A cysteine just behind the first methionine marks one edge of this binding site, which extends across strands and a largely nonpolar helix face. The target is the hydrogenase expression/formation protein HypC from Azospirillum.

Target sequence: MCLGIPMRVLETDGFTARCAGRGEERRVNVMLIDEVPEGGWVLVHLGRAVRALEAEEVEPLNRALDAILLAAQGENVDHLFTDLIEKASA

The starting design, a 94-residue minibinder: SSEILRIMERAEEAIARASDSEEARRAYRLLLAYRIVAAINFSGVRDEETRREKADELRRGIDFIERRLRPAAGGSPDIEEALRLLRELRRVLD

Predicted complex (target, then binder):
């Protein structure tokens, strides 16, 4: 999958960062972006952080990615959109 | 990228106006998911190869949505409009 995923920066040495997200933890190349501090979020594409993410972008992005992956497997995804709709309506 | 998101929004609106079929509802929700992903994934990405890879992935997603939506098209001008917009979107992503 070439779509980026959200990962949280746990620590960084200026060239790479240890990041966690979507059930995985890995070292990510961060040289393409301005420094993101520990606790910040990055969009990770093919092992590289391609931009910083605002915290409020993370949950919608993860729900959208879940929907895309489950739909590709032929599964019903209606339950993934209830939270997005309800939050927008509140 | 704003042209991409605008076309996606127009396609969503057309589907939403159509009759409430399972195919249309499923396609609408999937298109919404792809718009969220596109809005975030195209923002701030400057590398041409990366942008092409993301555009190719989005195009494949649009193809999947079109295939799921096409059974709902018969006799529905709104679904035909959505299908036209998805074809336009693929052209823009080229």
């Amino acid at each position: 999958m070439c779509l980026g995923i959200p990962m949280r920066v746990l620590e960084t040495d200026g060239f790479t960062a240890r990041c966690a997200g979507r059930g995985e933890e890995r070292r990510v190349n961060v040289m393409l972006i301005d420094e993101v501090p520990e606790g910040g979020w990055v969009l990770v594409h093919l092992g590289r952080a391609v931009r910083a993410l605002e915290a409020e972008e993370v949950e919608p992005l993860n729900r959208a990615l879940d929907a895309i992956l489950l739909a590709a497997q032929g599964e019903n995804v209606d339950h993934l959109f209830t939270d997005l709709i309800e939050k927008a309506s509140a | 990228s704003s042209e991409i998101l605008r076309i996606m929004e127009r396609a969503e609106e057309a589907i939403a106006r159509a009759s409430d079929s399972e195919e249309a509802r499923r396609a609408y929700r999937l298109l919404l998911a792809y718009r969220i992903v596109a809005a975030i994934n195209f923002s701030g990405v400057r590398d041409e190869e990366t942008r092409r890879e993301k555009a190719d992935e989005l195009r494949r997603g649009i193809d999947f949505i079109e295939r799921r939506l096409r059974p709902a098209a018969g006799g529905s001008p709104d679904i035909e409009e959505a299908l036209r917009l998805l074809r336009e979107l693929r052209r823009v992503l080229d």

Every structure here is predicted, and every effect on binding is computed from those models rather than measured. Each variant makes one substitution in the working design, the best binder so far.

What happens with L32G, which removes a side chain in the binder's second helix that only grazes target F81? The prediction is essentially unchanged, and the starting design stays. Glycine makes no steady target contact, and the leucine probably contributes little.

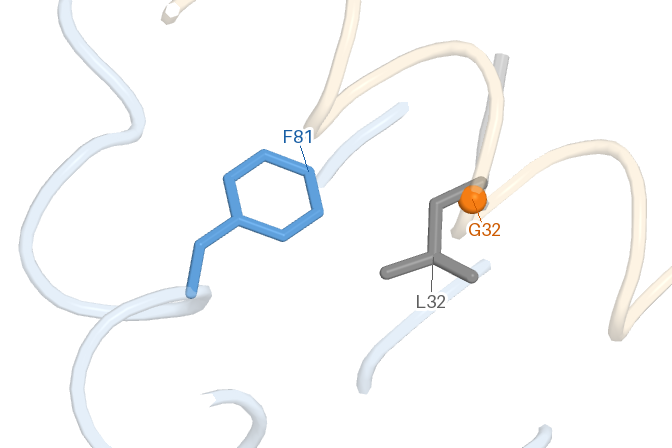
L32G beside target F81, with the old side chain gray, the new orange and target residues blue. Here and below, any dashes link polar atoms that lie close in one sampled model; the text follows the consensus of the predictions, so the two can differ.

Next door, binder A33 rests against target A64, I68 and F81, so how does A33L fare? It is strongly disfavored by the calculation. No reliable binding arrangement emerges, which suggests that the helices meet too closely here to admit leucine.

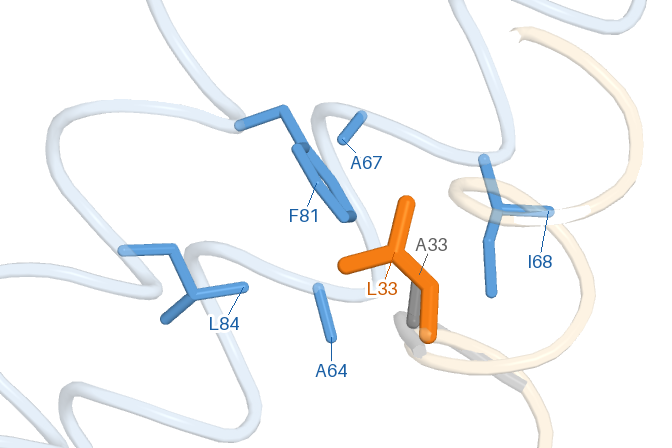
A33L with target A64, A67, I68, F81 and L84.

What about S43K, in a binder loop where serine makes a backbone hydrogen bond to target R51? This variant is predicted to bind better and becomes the working design. Lysine keeps that bond, lies along R51 and forms a salt bridge with target E57. These gains apparently outweigh the cost of bringing its positive charge near the arginine.

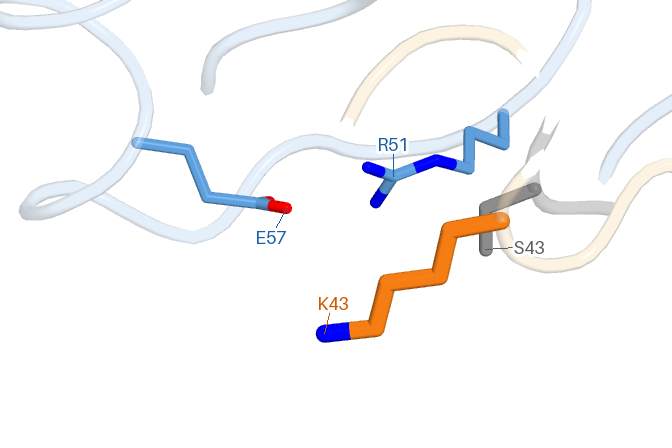
S43K with target R51 and E57.

How does K43A fare, trimming the lysine that touches target R51 and E57? Predicted binding is far worse. Only the backbone hydrogen bond survives, pointing to the value of the lysine side chain, though the contacts do not explain why the loss exceeds the earlier gain over serine.

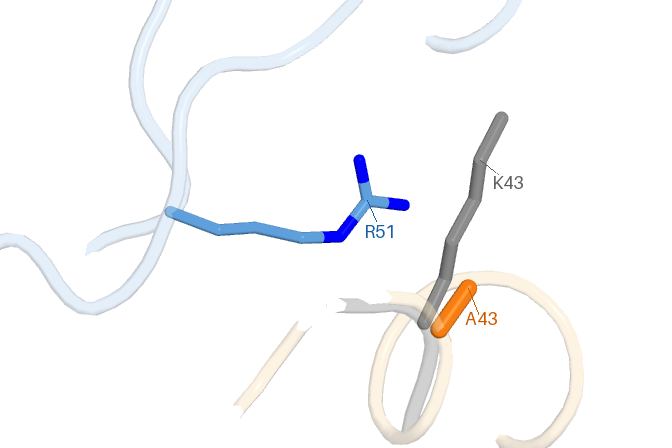
K43A with target R51, the old binder laid onto the new pose.

In the second helix, binder I36 sits against target P60 and A64; what does I36E do? The calculation disfavors it. Glutamate reaches the same residues, but probably pays for shedding water against a nonpolar patch that cannot balance its charge.

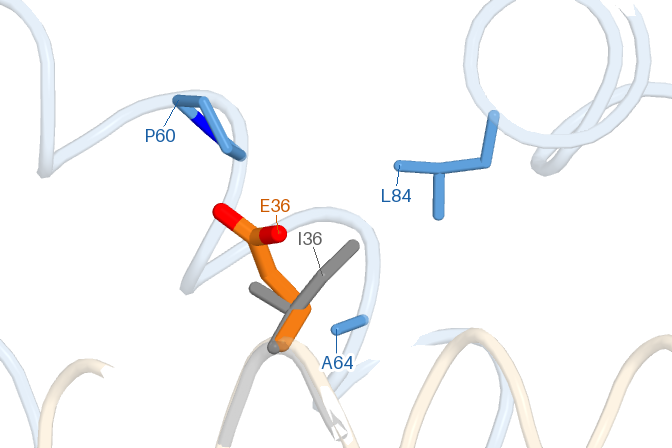
I36E with target P60, A64 and L84, the old binder laid onto the new pose.

The binder has its own E57, in the third helix, touching target C2 and L3; what follows from reversing its charge with E57R? The variant is predicted to bind far worse, and the model cannot place it with confidence. Repulsion from the target's nearby amino terminus is one possible cause.

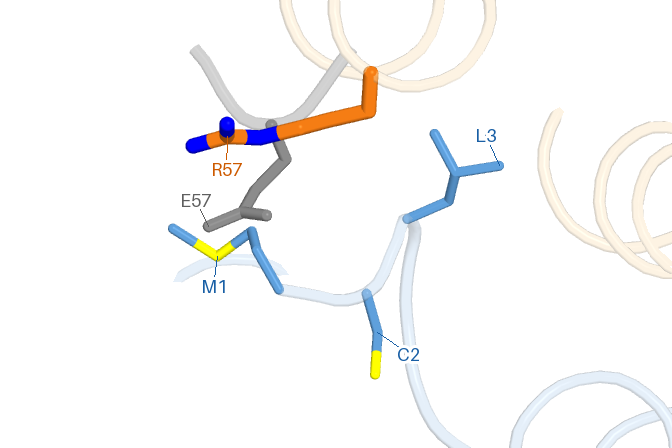
Binder E57R with target M1, C2 and L3.

And the opposite reversal, K43E, where lysine lies along target R51 and pairs with target E57? It is disfavored. The backbone bond remains, but the salt bridge gives way to neighboring negative charges, a likely penalty. New packing elsewhere, on target L84 and R51, may be why it suffers less than alanine.

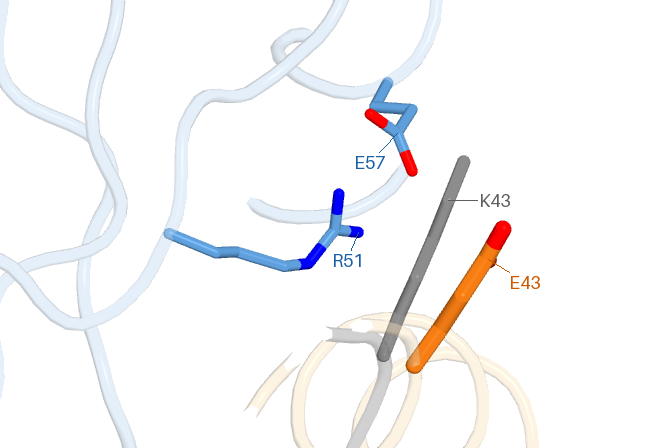
K43E with target R51 and E57, the old binder laid onto the new pose.

What does E57K do at the binder glutamate that meets target C2 and L3? It is heavily disfavored, with no dependable placement on the target. Both positive replacements fare alike, suggesting that charge matters here, although both are also longer than glutamate.

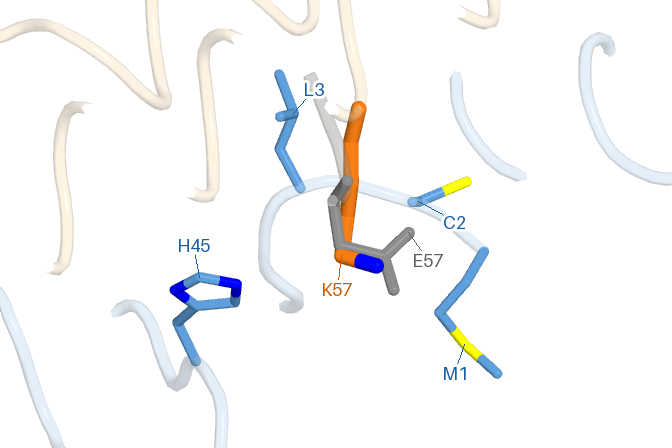
Binder E57K with target M1, C2, L3 and H45.

Farther along the third helix, binder F64 leans on target A71; how does F64D compare? The calculation is indifferent, so phenylalanine stays. Aspartate has no stable target contact, while binder L32 and I36 pick up target L84. The ring's contact seems dispensable or readily offset.

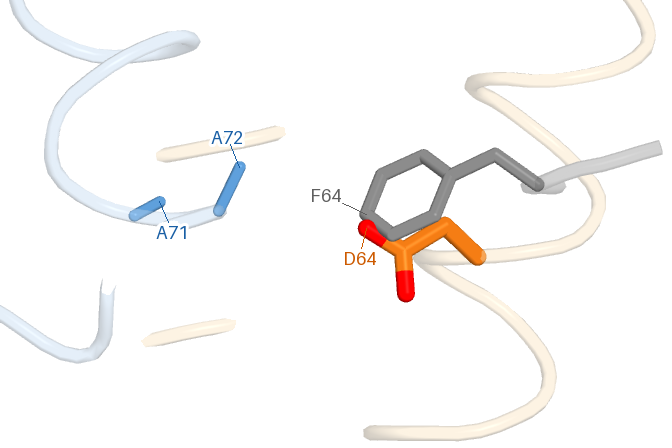
F64D with target A71 and A72.

One turn on, what comes of R68W, replacing a binder arginine that hardly reaches target A71? It is predicted to bind worse. Tryptophan does settle against A71, and binder L32 gains target L84, so the contacts leave the decline unexplained.

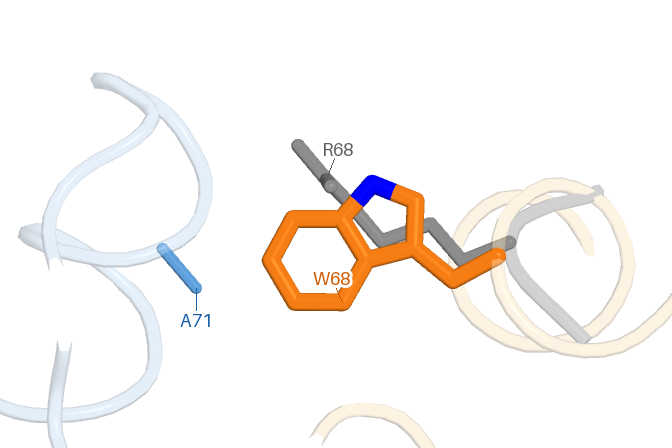
R68W with target A71, the old binder laid onto the new pose.

Back in the second helix, binder V37 nestles among target L3, L61, A64 and L65; what does V37M bring? The calculation disfavors it. Methionine trades target A64 for I68, while binder L30 loses its own contact with that isoleucine. The cost of ordering a flexible chain may go unrepaid.

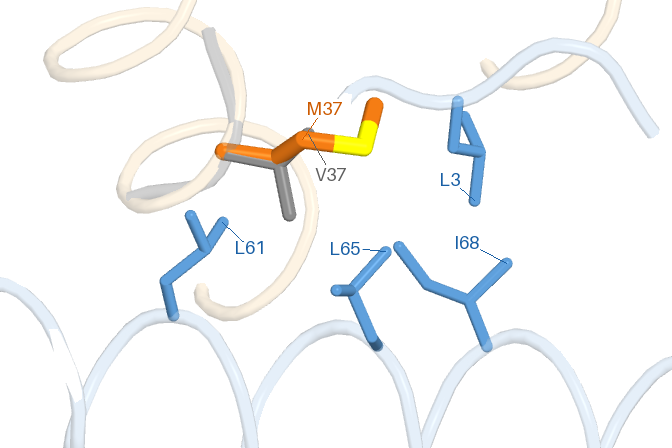
V37M with target L3, L61, L65 and I68, the old binder laid onto the new pose.

What about V37W, replacing the same valine in that nonpolar cluster? This variant is predicted to bind far better and becomes the working design, carrying S43K with it. Tryptophan presses against target L3, L65 and I68 and hydrogen-bonds to the backbone of L3. Its rigid ring probably fills the space while supplying a donor that valine and methionine side chains lack.

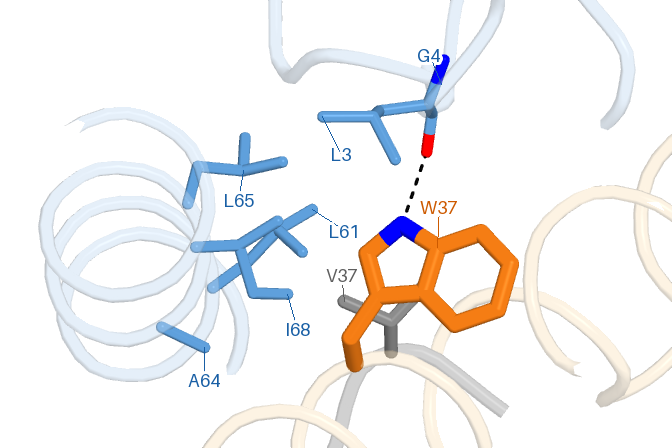
V37W with target L3, G4, L61, A64, L65 and I68.

Binder K54, in the third helix, now only skims target G4, L43 and H45; how does K54F fare? Predicted binding holds about level, and lysine is retained. The ring makes fuller contact with those residues, a reminder that added packing need not improve a design.

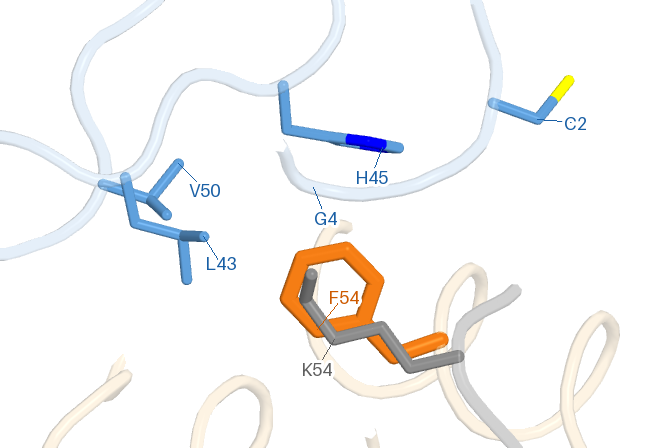
K54F with target C2, G4, L43, H45 and V50.

What happens when Y34A removes a ring in the binder's second helix that lies against target I68? The variant is strongly disfavored, and its position on the target becomes uncertain. Tyrosine probably helps cover the nonpolar center of the interface.

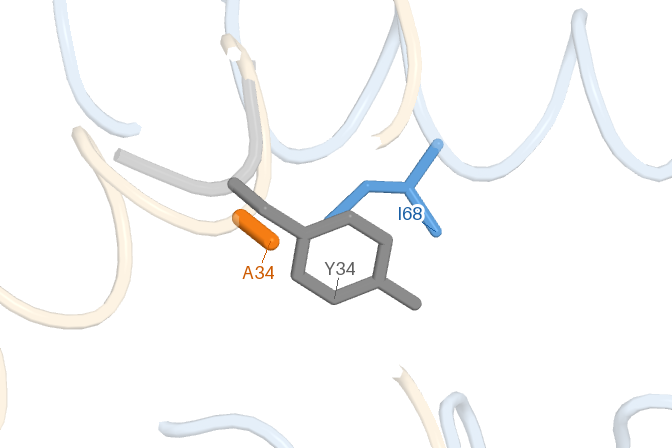
Y34A with target I68.

How does W37E fare, replacing the tryptophan that bonds to target L3 and touches L65 and I68? It is predicted to bind far worse. The binder docks differently, with the glutamate forming a salt bridge to target R63. The original nonpolar pocket presumably cannot accommodate a buried charge.

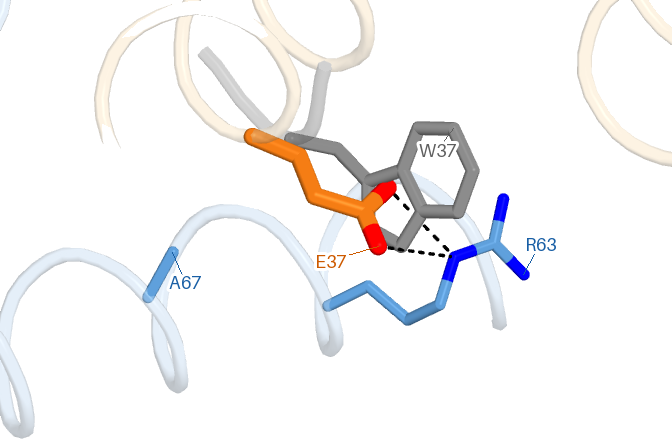
W37E with target R63 and A67, the old binder laid onto the new pose.

In the binder loop, G44 just brushes target R51; what does G44E change? Very little in the calculation, so glycine stays. Glutamate also makes only glancing contact, and no salt bridge forms despite the opposite charges.

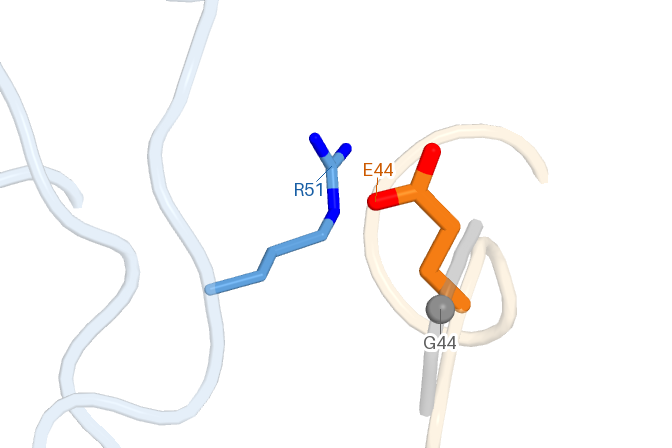
G44E with target R51.

Early in the third helix, binder T50 rests on target H45; what of T50N? It is disfavored by the calculation. Asparagine hydrogen-bonds to H45, but binder E53 loses its own bond to that histidine. Exchanging one bond for another while giving up threonine's packing may be a net loss.

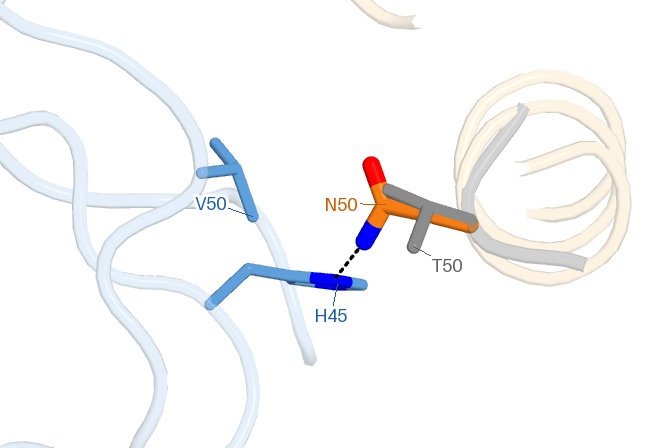
T50N with target H45 and V50, the old binder laid onto the new pose.

With binder F64 now scarcely meeting target A71, how does F64W compare? The prediction is about even, and the substitution is not kept. Tryptophan covers target A71 and A72, but binder L30 loses target A71 and binder W37 loses target I68, so gains and losses may cancel.

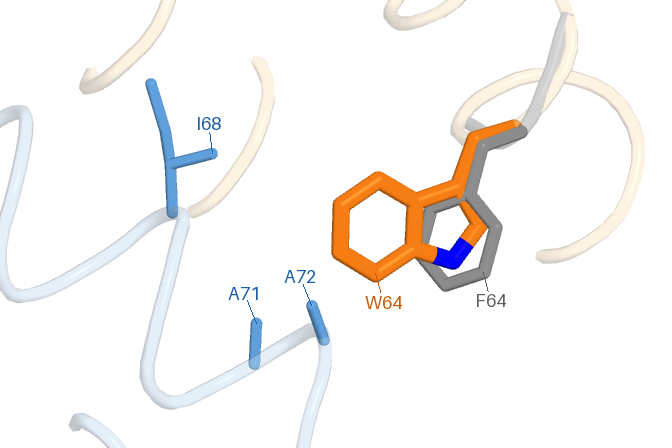
F64W with target I68, A71 and A72, the old binder laid onto the new pose.

What does A33F do where the binder's alanine now sits against target A64? Predicted binding is far worse, with no trustworthy placement. As with leucine, the likely trouble is too much bulk between closely packed helices.

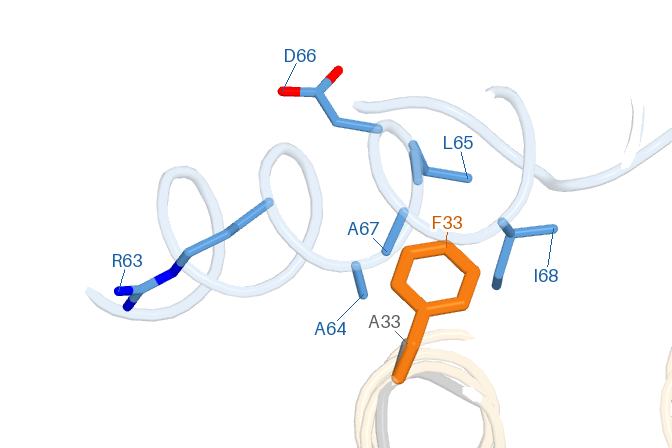
A33F with target residues R63 through I68, the variant laid onto the earlier design's pose.

The best design overall carries S43K and V37W. It has a confidently modelled interface and is predicted to bind far better than the start.

Final sequence: SSEILRIMERAEEAIARASDSEEARRAYRLLLAYRIWAAINFKGVRDEETRREKADELRRGIDFIERRLRPAAGGSPDIEEALRLLRELRRVLD

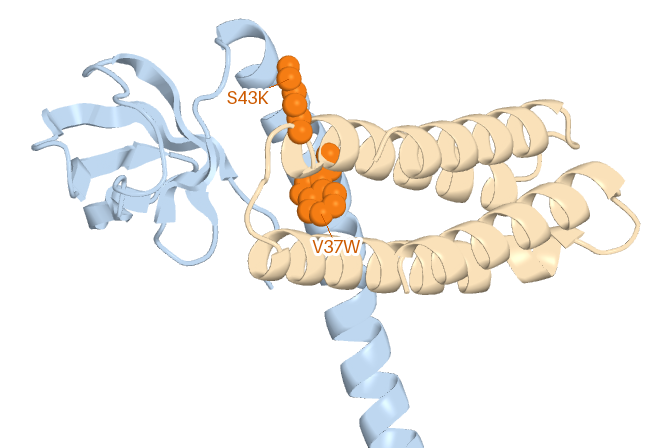
The final complex, target pale blue and binder pale orange, with the S43K and V37W side chains as orange spheres.

What, then, does this target want? The predictions favor a nonpolar second helix, with binder L30, Y34, I36 and I40 lining the target's helix and a small alanine at 33. At the center they favor tryptophan at 37, which combines packing with a hydrogen bond to the backbone of target L3. Around it they favor binder K43 reaching target E57, binder T50 and E53 beside target H45, and the binder's E57 beside target L3.

The calculations disfavor bulk at binder positions 33 and 68, alanine at 34 or 43, glutamate at 36, 37 or 43, methionine at 37, asparagine at 50 and positive charge at 57. Binder positions 32, 44, 54 and 64 tolerate the substitutions tried, with no clear predicted gain.